Biochemist: The target is myoglobin: MGLSDGEWQLVLNAWGKVETDVAGHGQEVLIRLFTGHPETLEKFDKFKHLKTEAEMKASEDLKKHGNTVLTALGGILKKKGHHEAEVKHLAESHANKHKIPVKYLEFISDAIIHVLHDKHPSDFGADAQAAMSKALELFRNEMAAQYKVLGFHG

The starting binder is a nanobody: QVQLQESGGGLVQAGGSLRLSCAASGRTSRIYAMGWFRKAPGKEREFVAAIKRLVPVTYYADSVKGRFAFSRDNAKNTVYLQMNSLKPEDTAVYYCVASLRYGDISSDDSYYSYWGQGTQVTVSS

Predicted starting complex, target first:
């Protein structure tokens, strides 16, 4: 099941808030991922030396990576579910480098929703949260499908 | 750092009700889920219930479904466990717990990084 036009409007309106500071939102998303799931750090050679949140906040590379992740995701969300080519490209470009399990994509999705809620509480209500959750699930489902095509079992 | 403070325990007769509260303080924005475990003498710690912070999704152990109701007040960083139709078997120390881990709520105690001091609930016959 896809999203309705109204649900996509909620998603894209919320994403407009992310776009006021993509790097800052991306930084916070990754910090929450890494502090809530320290095991995920082992998949990122550039970041596995970071031991504390203070070190993570000081990392220019982490903030840059967060910006890259949310910029790519934003492009995918703007396709409103017609994202097969964009997701294929993403999966192909990162398949052997990161080999990020679909489960970690679920953790990232949860982190995104929490960051949006905490940074934009008056602009990200229950309906927007549900719509974003559905959109991120569509993305994860397509990533899982592309991983299967590439032979990555994650 | 997250700190959890339980309240509302006590002595109650079978069939009665109690309402437990747990207030979270510190870095509460990182909490993904809150819940309750209980420990009775001679038994393993047992999952009771958990709730996600942002969505109205609540999980209950089978032994308390229909009798216990979990709710939250996010403005106060507080969760509540309404315990109705209490039985002597519900006698235990009840611990508030919190998790920073994303994904599906787990009944495994290792999912929860933060634990309160516990509050005694005693249900007499």
């Amino acid at each position: 099941m896809g999203l309705s036009d109204g649900e996509w409007q909620l998603v894209l309106n919320a994403w407009g808030k992310v776009e006021t500071d993509v790097a800052g939102h991306g930084q916070e998303v990754l910090i929450r991922l890494f502090t809530g799931h320290p095991e995920t750090l082992e998949k990122f050679d550039k970041f596995k030396h970071l031991k504390t949140e203070a070190e993570m906040k000081a990392s220019e590379d982490l903030k840059k990576h967060g910006n890259t992740v949310l910029t790519a995701l934003g492009g995918i969300l703007k396709k409103k579910g017609h994202h097969e080519a964009e997701v294929k490209h993403l999966a192909e470009s990162h398949a052997n480098k990161h080999k990020i399990p679909v489960k970690y994509l679920e953790f990232i999705s949860d982190a995104i929703i929490h960051v949006l809620h905490d940074k934009h509480p008056s602009d990200f209500g229950a309906d927007a949260q549900a719509a974003m959750s559905k959109a991120l699930e569509l993305f994860r489902n397509e990533m899982a499908a592309q991983y299967k095509v590439l032979g990555f079992h994650g | 750092q997250v700190q959890l403070q339980e309240s509302g325990g006590g002595l109650v007769q079978a069939g009665g009700s109690l309402r437990l509260s747990c207030a979270a303080s510190g870095r509460t924005s990182r909490i993904y889920a809150m819940g309750w475990f209980r420990k009775a003498p001679g038994k393993e710690r047992e999952f009771v219930a958990a709730i996600k912070r942002l969505v109205p999704v609540t999980y209950y152990a089978d032994s308390v479904k229909g009798r216990f109701a979990f709710s939250r007040d996010n403005a106060k960083n507080t969760v509540y466990l309404q315990m109705n139709s209490l039985k002597p078997e519900d006698t235990a120390v009840y611990y508030c717990v919190a998790s920073l881990r994303y994904g599906d709520i787990s009944s495994d105690d290792s999912y929860y990084s933060y634990w309160g001091q516990g509050t005694q609930v005693t249900v007499s016959s």

Where does it sit?

Structural biologist: Against myoglobin's helical residues R32, F107, D110, A111, H114 and H117, and loop residue H37. Numbering is sequential along each chain, without antibody conventions. All structures and outcomes here are computed, not measured.

Biochemist: What does R27K+G103E do to the nanobody?

Structural biologist: R27 in CDR1 forms a salt bridge with target E53, and G103 in CDR3 makes a backbone hydrogen bond to target D110. The pair is a large predicted loss. No reliable pose emerges; glutamate may repel D110, but the swaps aren't separated.

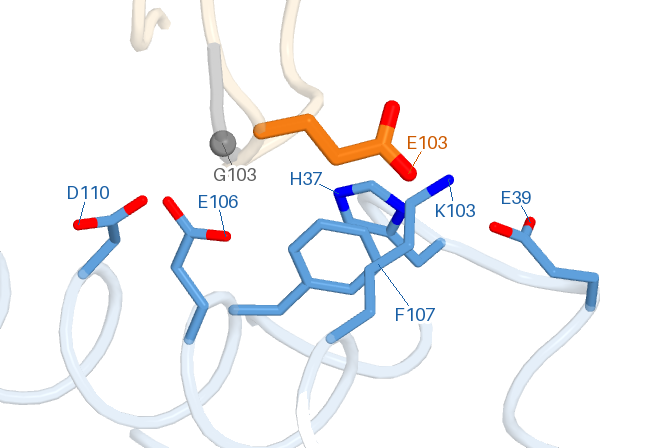
G103E overlaid on the earlier pose, with the old residue gray, the new orange, and target residues including E106 and D110 blue. Only one of the repeated predictions is pictured each time, with dashes for its possible hydrogen bonds; the text counts only contacts that most of the models share.

Biochemist: And Y102M?

Structural biologist: Y102 in CDR3 touches target R32, H37, F107, D110, A111 and H114. The swap is expected to enhance affinity greatly, giving our working design. Methionine keeps the backbone hydrogen bond to H37 and the packing, except against R32 and H114. Binder Y32 gains a hydrogen bond to target R32, binder K52 a salt bridge to target D110, and binder L54 contact with target Q129, while binder R27 loses its bridge. A slimmer, flexible side chain probably lets the surrounding loops settle better.

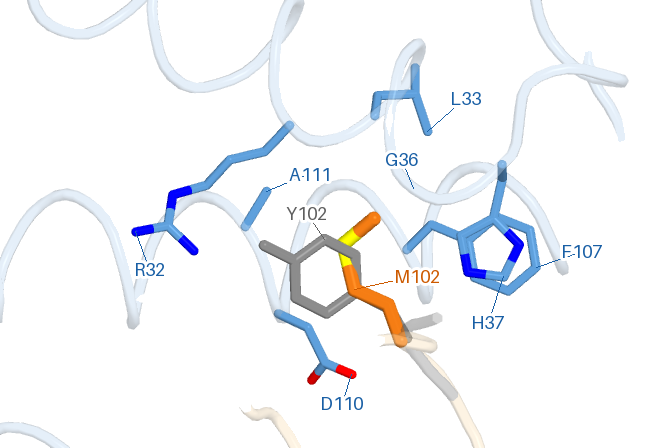
Y102M among target H37, F107, D110 and A111.

Biochemist: What about G103Y?

Structural biologist: Glycine's backbone still bonds to target D110. Tyrosine is expected to hurt badly. The nanobody has no dependable placement, perhaps because this position lacks room or needs glycine's backbone freedom.

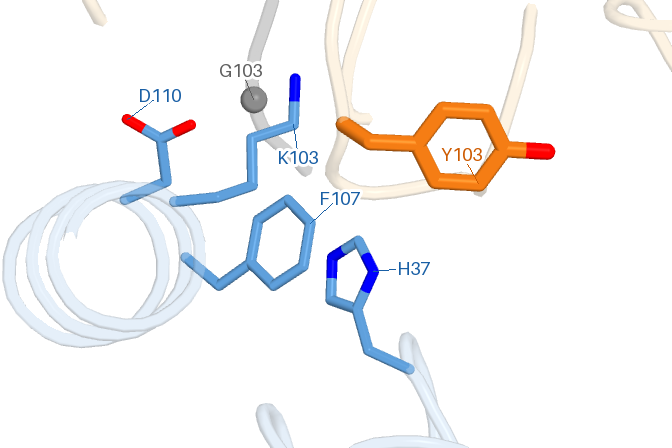
G103Y near target H37, F107 and D110.

Biochemist: How does V57S+M102Y fare?

Structural biologist: V57 in CDR2 has no lasting target contact; M102 lies against target H37, F107, D110 and A111. This design is a large predicted loss. Serine makes no steady contact either, while tyrosine regains its old neighbors and the contacts gained by binder Y32, K52 and L54 disappear. That reversal points to tyrosine, though serine may contribute.

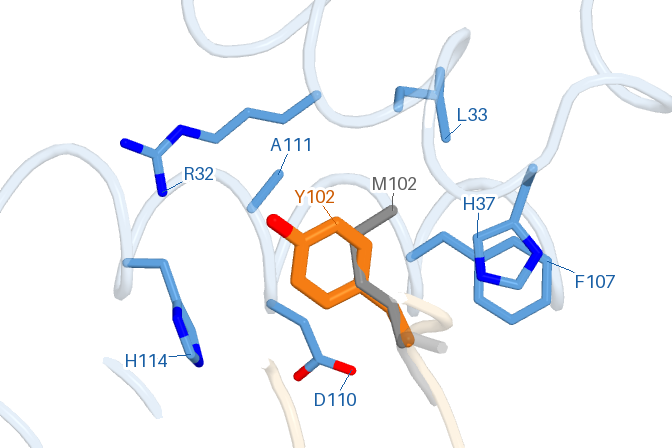
M102Y among target R32, H37, F107 and H114.

Biochemist: And Y32Q?

Structural biologist: This CDR1 tyrosine hydrogen-bonds to target R32 and rests against D110 and H114. The swap is expected to reduce affinity sharply. No convincing pose remains. Glutamine can hydrogen-bond, but probably cannot replace the ring's reach and broad surface.

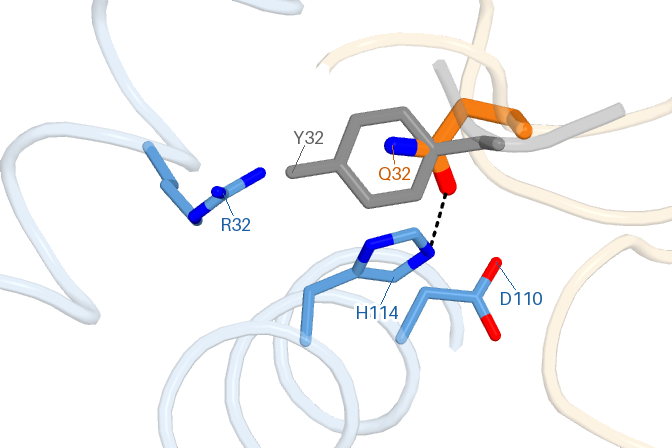
Y32Q beside target R32, D110 and H114.

Biochemist: What happens with R101N+M102Y?

Structural biologist: Both CDR3 residues touch target H37, with M102 also reaching F107, D110 and A111. The predicted loss is large. The pose becomes uncertain, so although tyrosine is again suspect, asparagine's share is unknown.

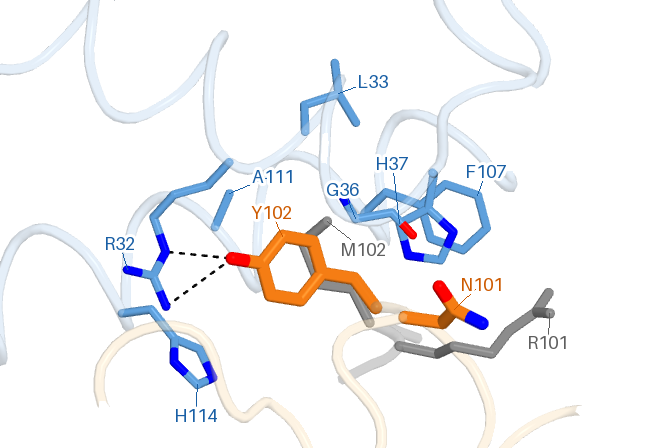
R101N+M102Y near target H37, F107 and H114.

Biochemist: And R30E+L54F?

Structural biologist: R30 in CDR1 bridges to target E53, hydrogen-bonds to T35 and lies against positively charged R32. L54 in CDR2 nestles against target I113, H114, H117 and Q129. Together the swaps are expected to hurt greatly. Glutamate holds no steady contact, while phenylalanine keeps leucine's neighbors. Lost arginine contacts could be responsible, as could a poorly fitting ring.

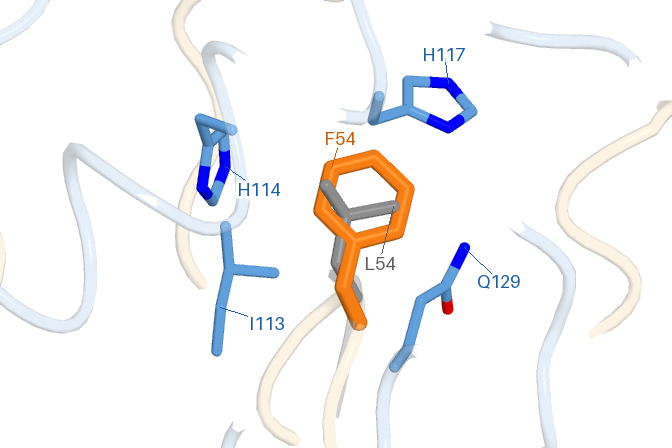
L54F against target I113, H114, H117 and Q129.

Biochemist: What of L54N+D104R?

Structural biologist: L54 covers that same patch, and D104 in CDR3 sits near target E106, another negative charge. This is a large predicted loss, with no trustworthy pose. Arginine should complement E106, so losing leucine's hydrophobic packing is a plausible cause, but neither swap is isolated.

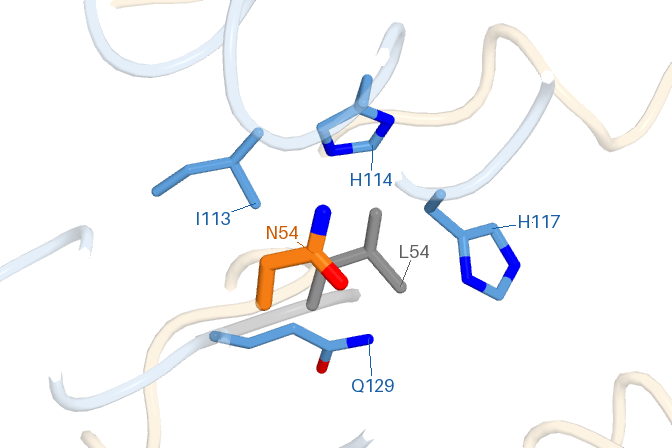
L54N overlaid on the earlier pose, near target I113, H114, H117 and Q129.

Biochemist: And R101Q+D104E?

Structural biologist: R101 leans on target H37, and D104 neighbors target E106. The pair is a predicted gain, and both join M102 in the working design. Glutamine only grazes H37, and glutamate remains near E106's like charge, so the contacts don't explain the gain or show which swap matters.

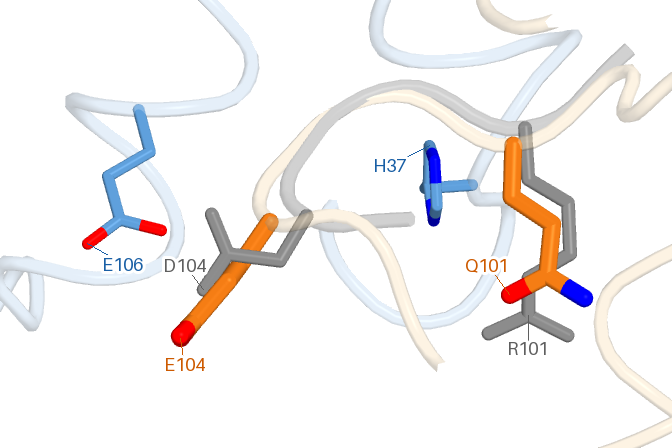
R101Q+D104E beside target H37 and E106.

Biochemist: How about R30H?

Structural biologist: R30 now hydrogen-bonds to target T35, close to target R32. Predicted affinity is essentially unchanged, so the working design keeps arginine. Histidine rests against R32, and binder S29 gains a backbone hydrogen bond to target H114. These contacts and reduced repulsion may offset the lost T35 bond.

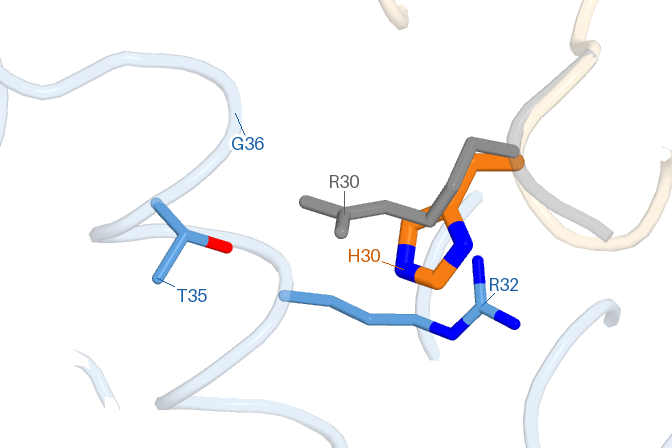
R30H near target R32, T35 and G36.

Biochemist: What does L54N+G103R do?

Structural biologist: L54 contacts the patch around target I113, and G103 bonds to target D110. The design is expected to reduce affinity greatly. No reliable pose emerges, although arginine could attract D110. Crowding at binder position 103, lost leucine packing, or both could explain it.

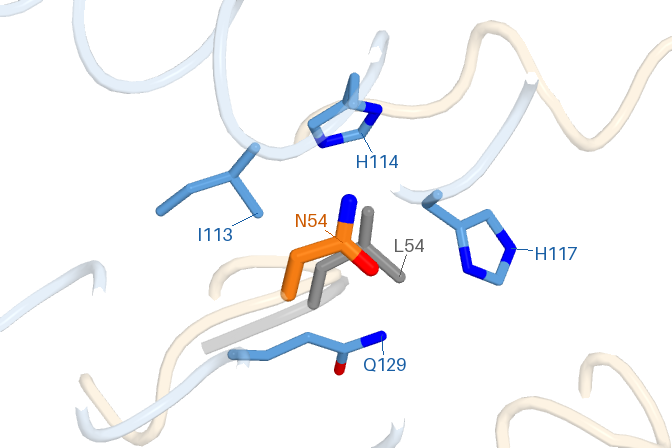
L54N placed on the earlier pose, beside target I113, H114, H117 and Q129.

Biochemist: And Y32R+L54S?

Structural biologist: Both original residues touch target H114, and the tyrosine also bonds to target R32. The result is a large predicted loss, without a settled pose. Serine offers little hydrophobic surface, and the new arginine might repel target R32; either could matter.

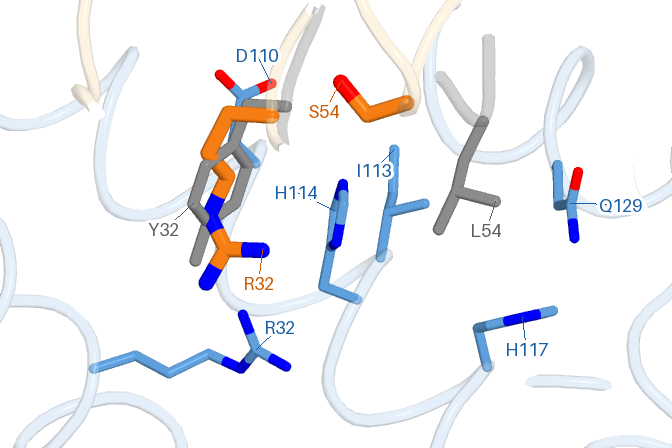
Y32R+L54S overlaid on the earlier pose, near target R32, D110, I113 and H114.

Biochemist: What about G103E alone?

Structural biologist: It replaces the glycine bonded to target D110, and is expected to hurt severely. Placement is again uncertain, now without R27K. Acidic, basic and aromatic replacements all appear in losing designs, suggesting that space or backbone shape matters more than charge.

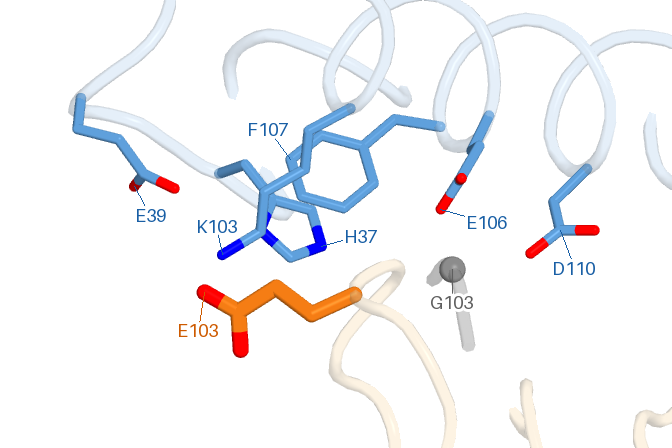
G103E placed on the earlier pose, near target E106, F107 and D110.

Biochemist: And L54Y?

Structural biologist: Leucine touches target I113, H114, H117 and Q129. Tyrosine brings a large predicted loss, with no dependable pose. Alongside the phenylalanine, asparagine and serine designs, this suggests the patch prefers a medium-sized aliphatic side chain, though only tyrosine is tested alone.

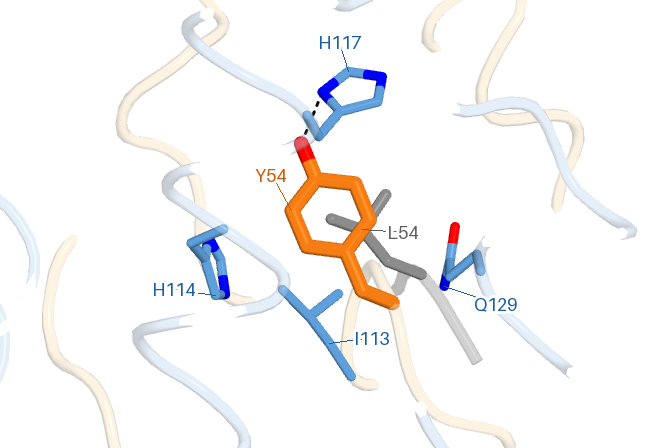
L54Y beside target I113, H114, H117 and Q129.

Biochemist: How does S29N+M102V fare?

Structural biologist: S29 in CDR1 makes a backbone hydrogen bond to target R32; M102 makes one to target H37 and also presses against it. The pair is expected to reduce affinity sharply. Both bonds survive, but valine loses the H37 packing. Binder Y32, V55 and P56 lose contact with target D110, S133 and A130, respectively, although binder R30 gains a bridge to target E28 and binder Q101 settles against H37. Short, branched valine may fill the site poorly, but asparagine could contribute.

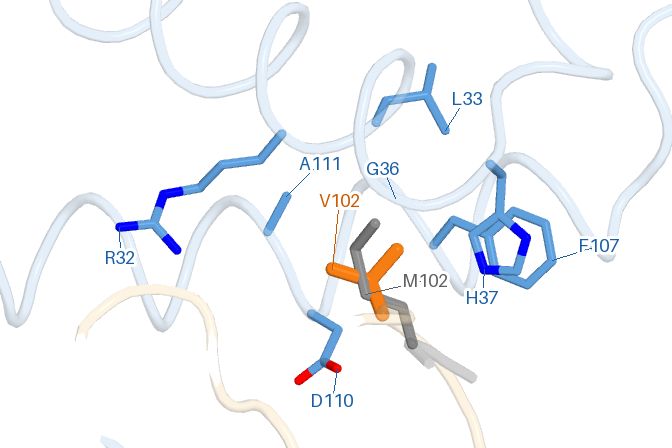
M102V among target H37, F107, D110 and A111.

Biochemist: Which design comes out best overall?

Structural biologist: Y102M+R101Q+D104E, a large predicted gain over the start, with a confidently modelled interface: QVQLQESGGGLVQAGGSLRLSCAASGRTSRIYAMGWFRKAPGKEREFVAAIKRLVPVTYYADSVKGRFAFSRDNAKNTVYLQMNSLKPEDTAVYYCVASLQMGEISSDDSYYSYWGQGTQVTVSS

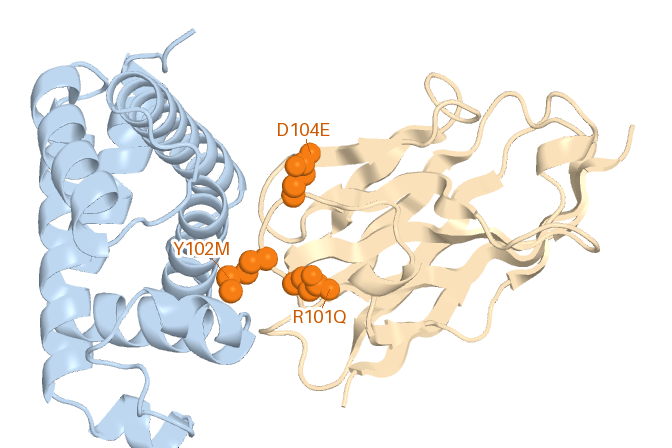
The whole complex, with myoglobin pale blue, the nanobody pale orange, and its changed side chains Q101, M102 and E104 as orange spheres.

Biochemist: What does this target want from a binder?

Structural biologist: The predictions favor flexible, hydrophobic methionine at binder position 102, against target H37, F107 and A111, followed by glycine at 103, bonding to target D110. They favor tyrosine at binder position 32, combining a ring with a hydrogen bond, and leucine at 54 for the patch around target I113. Binder K52 supplies a positive partner for D110, though it is never varied. Binder Q101 and E104 are favored as a pair, and position 30 tolerates arginine or histidine. The predictions argue against bulk at binder position 103, tyrosine at 102, losing the ring at 32, and probably aromatic or small polar side chains at 54.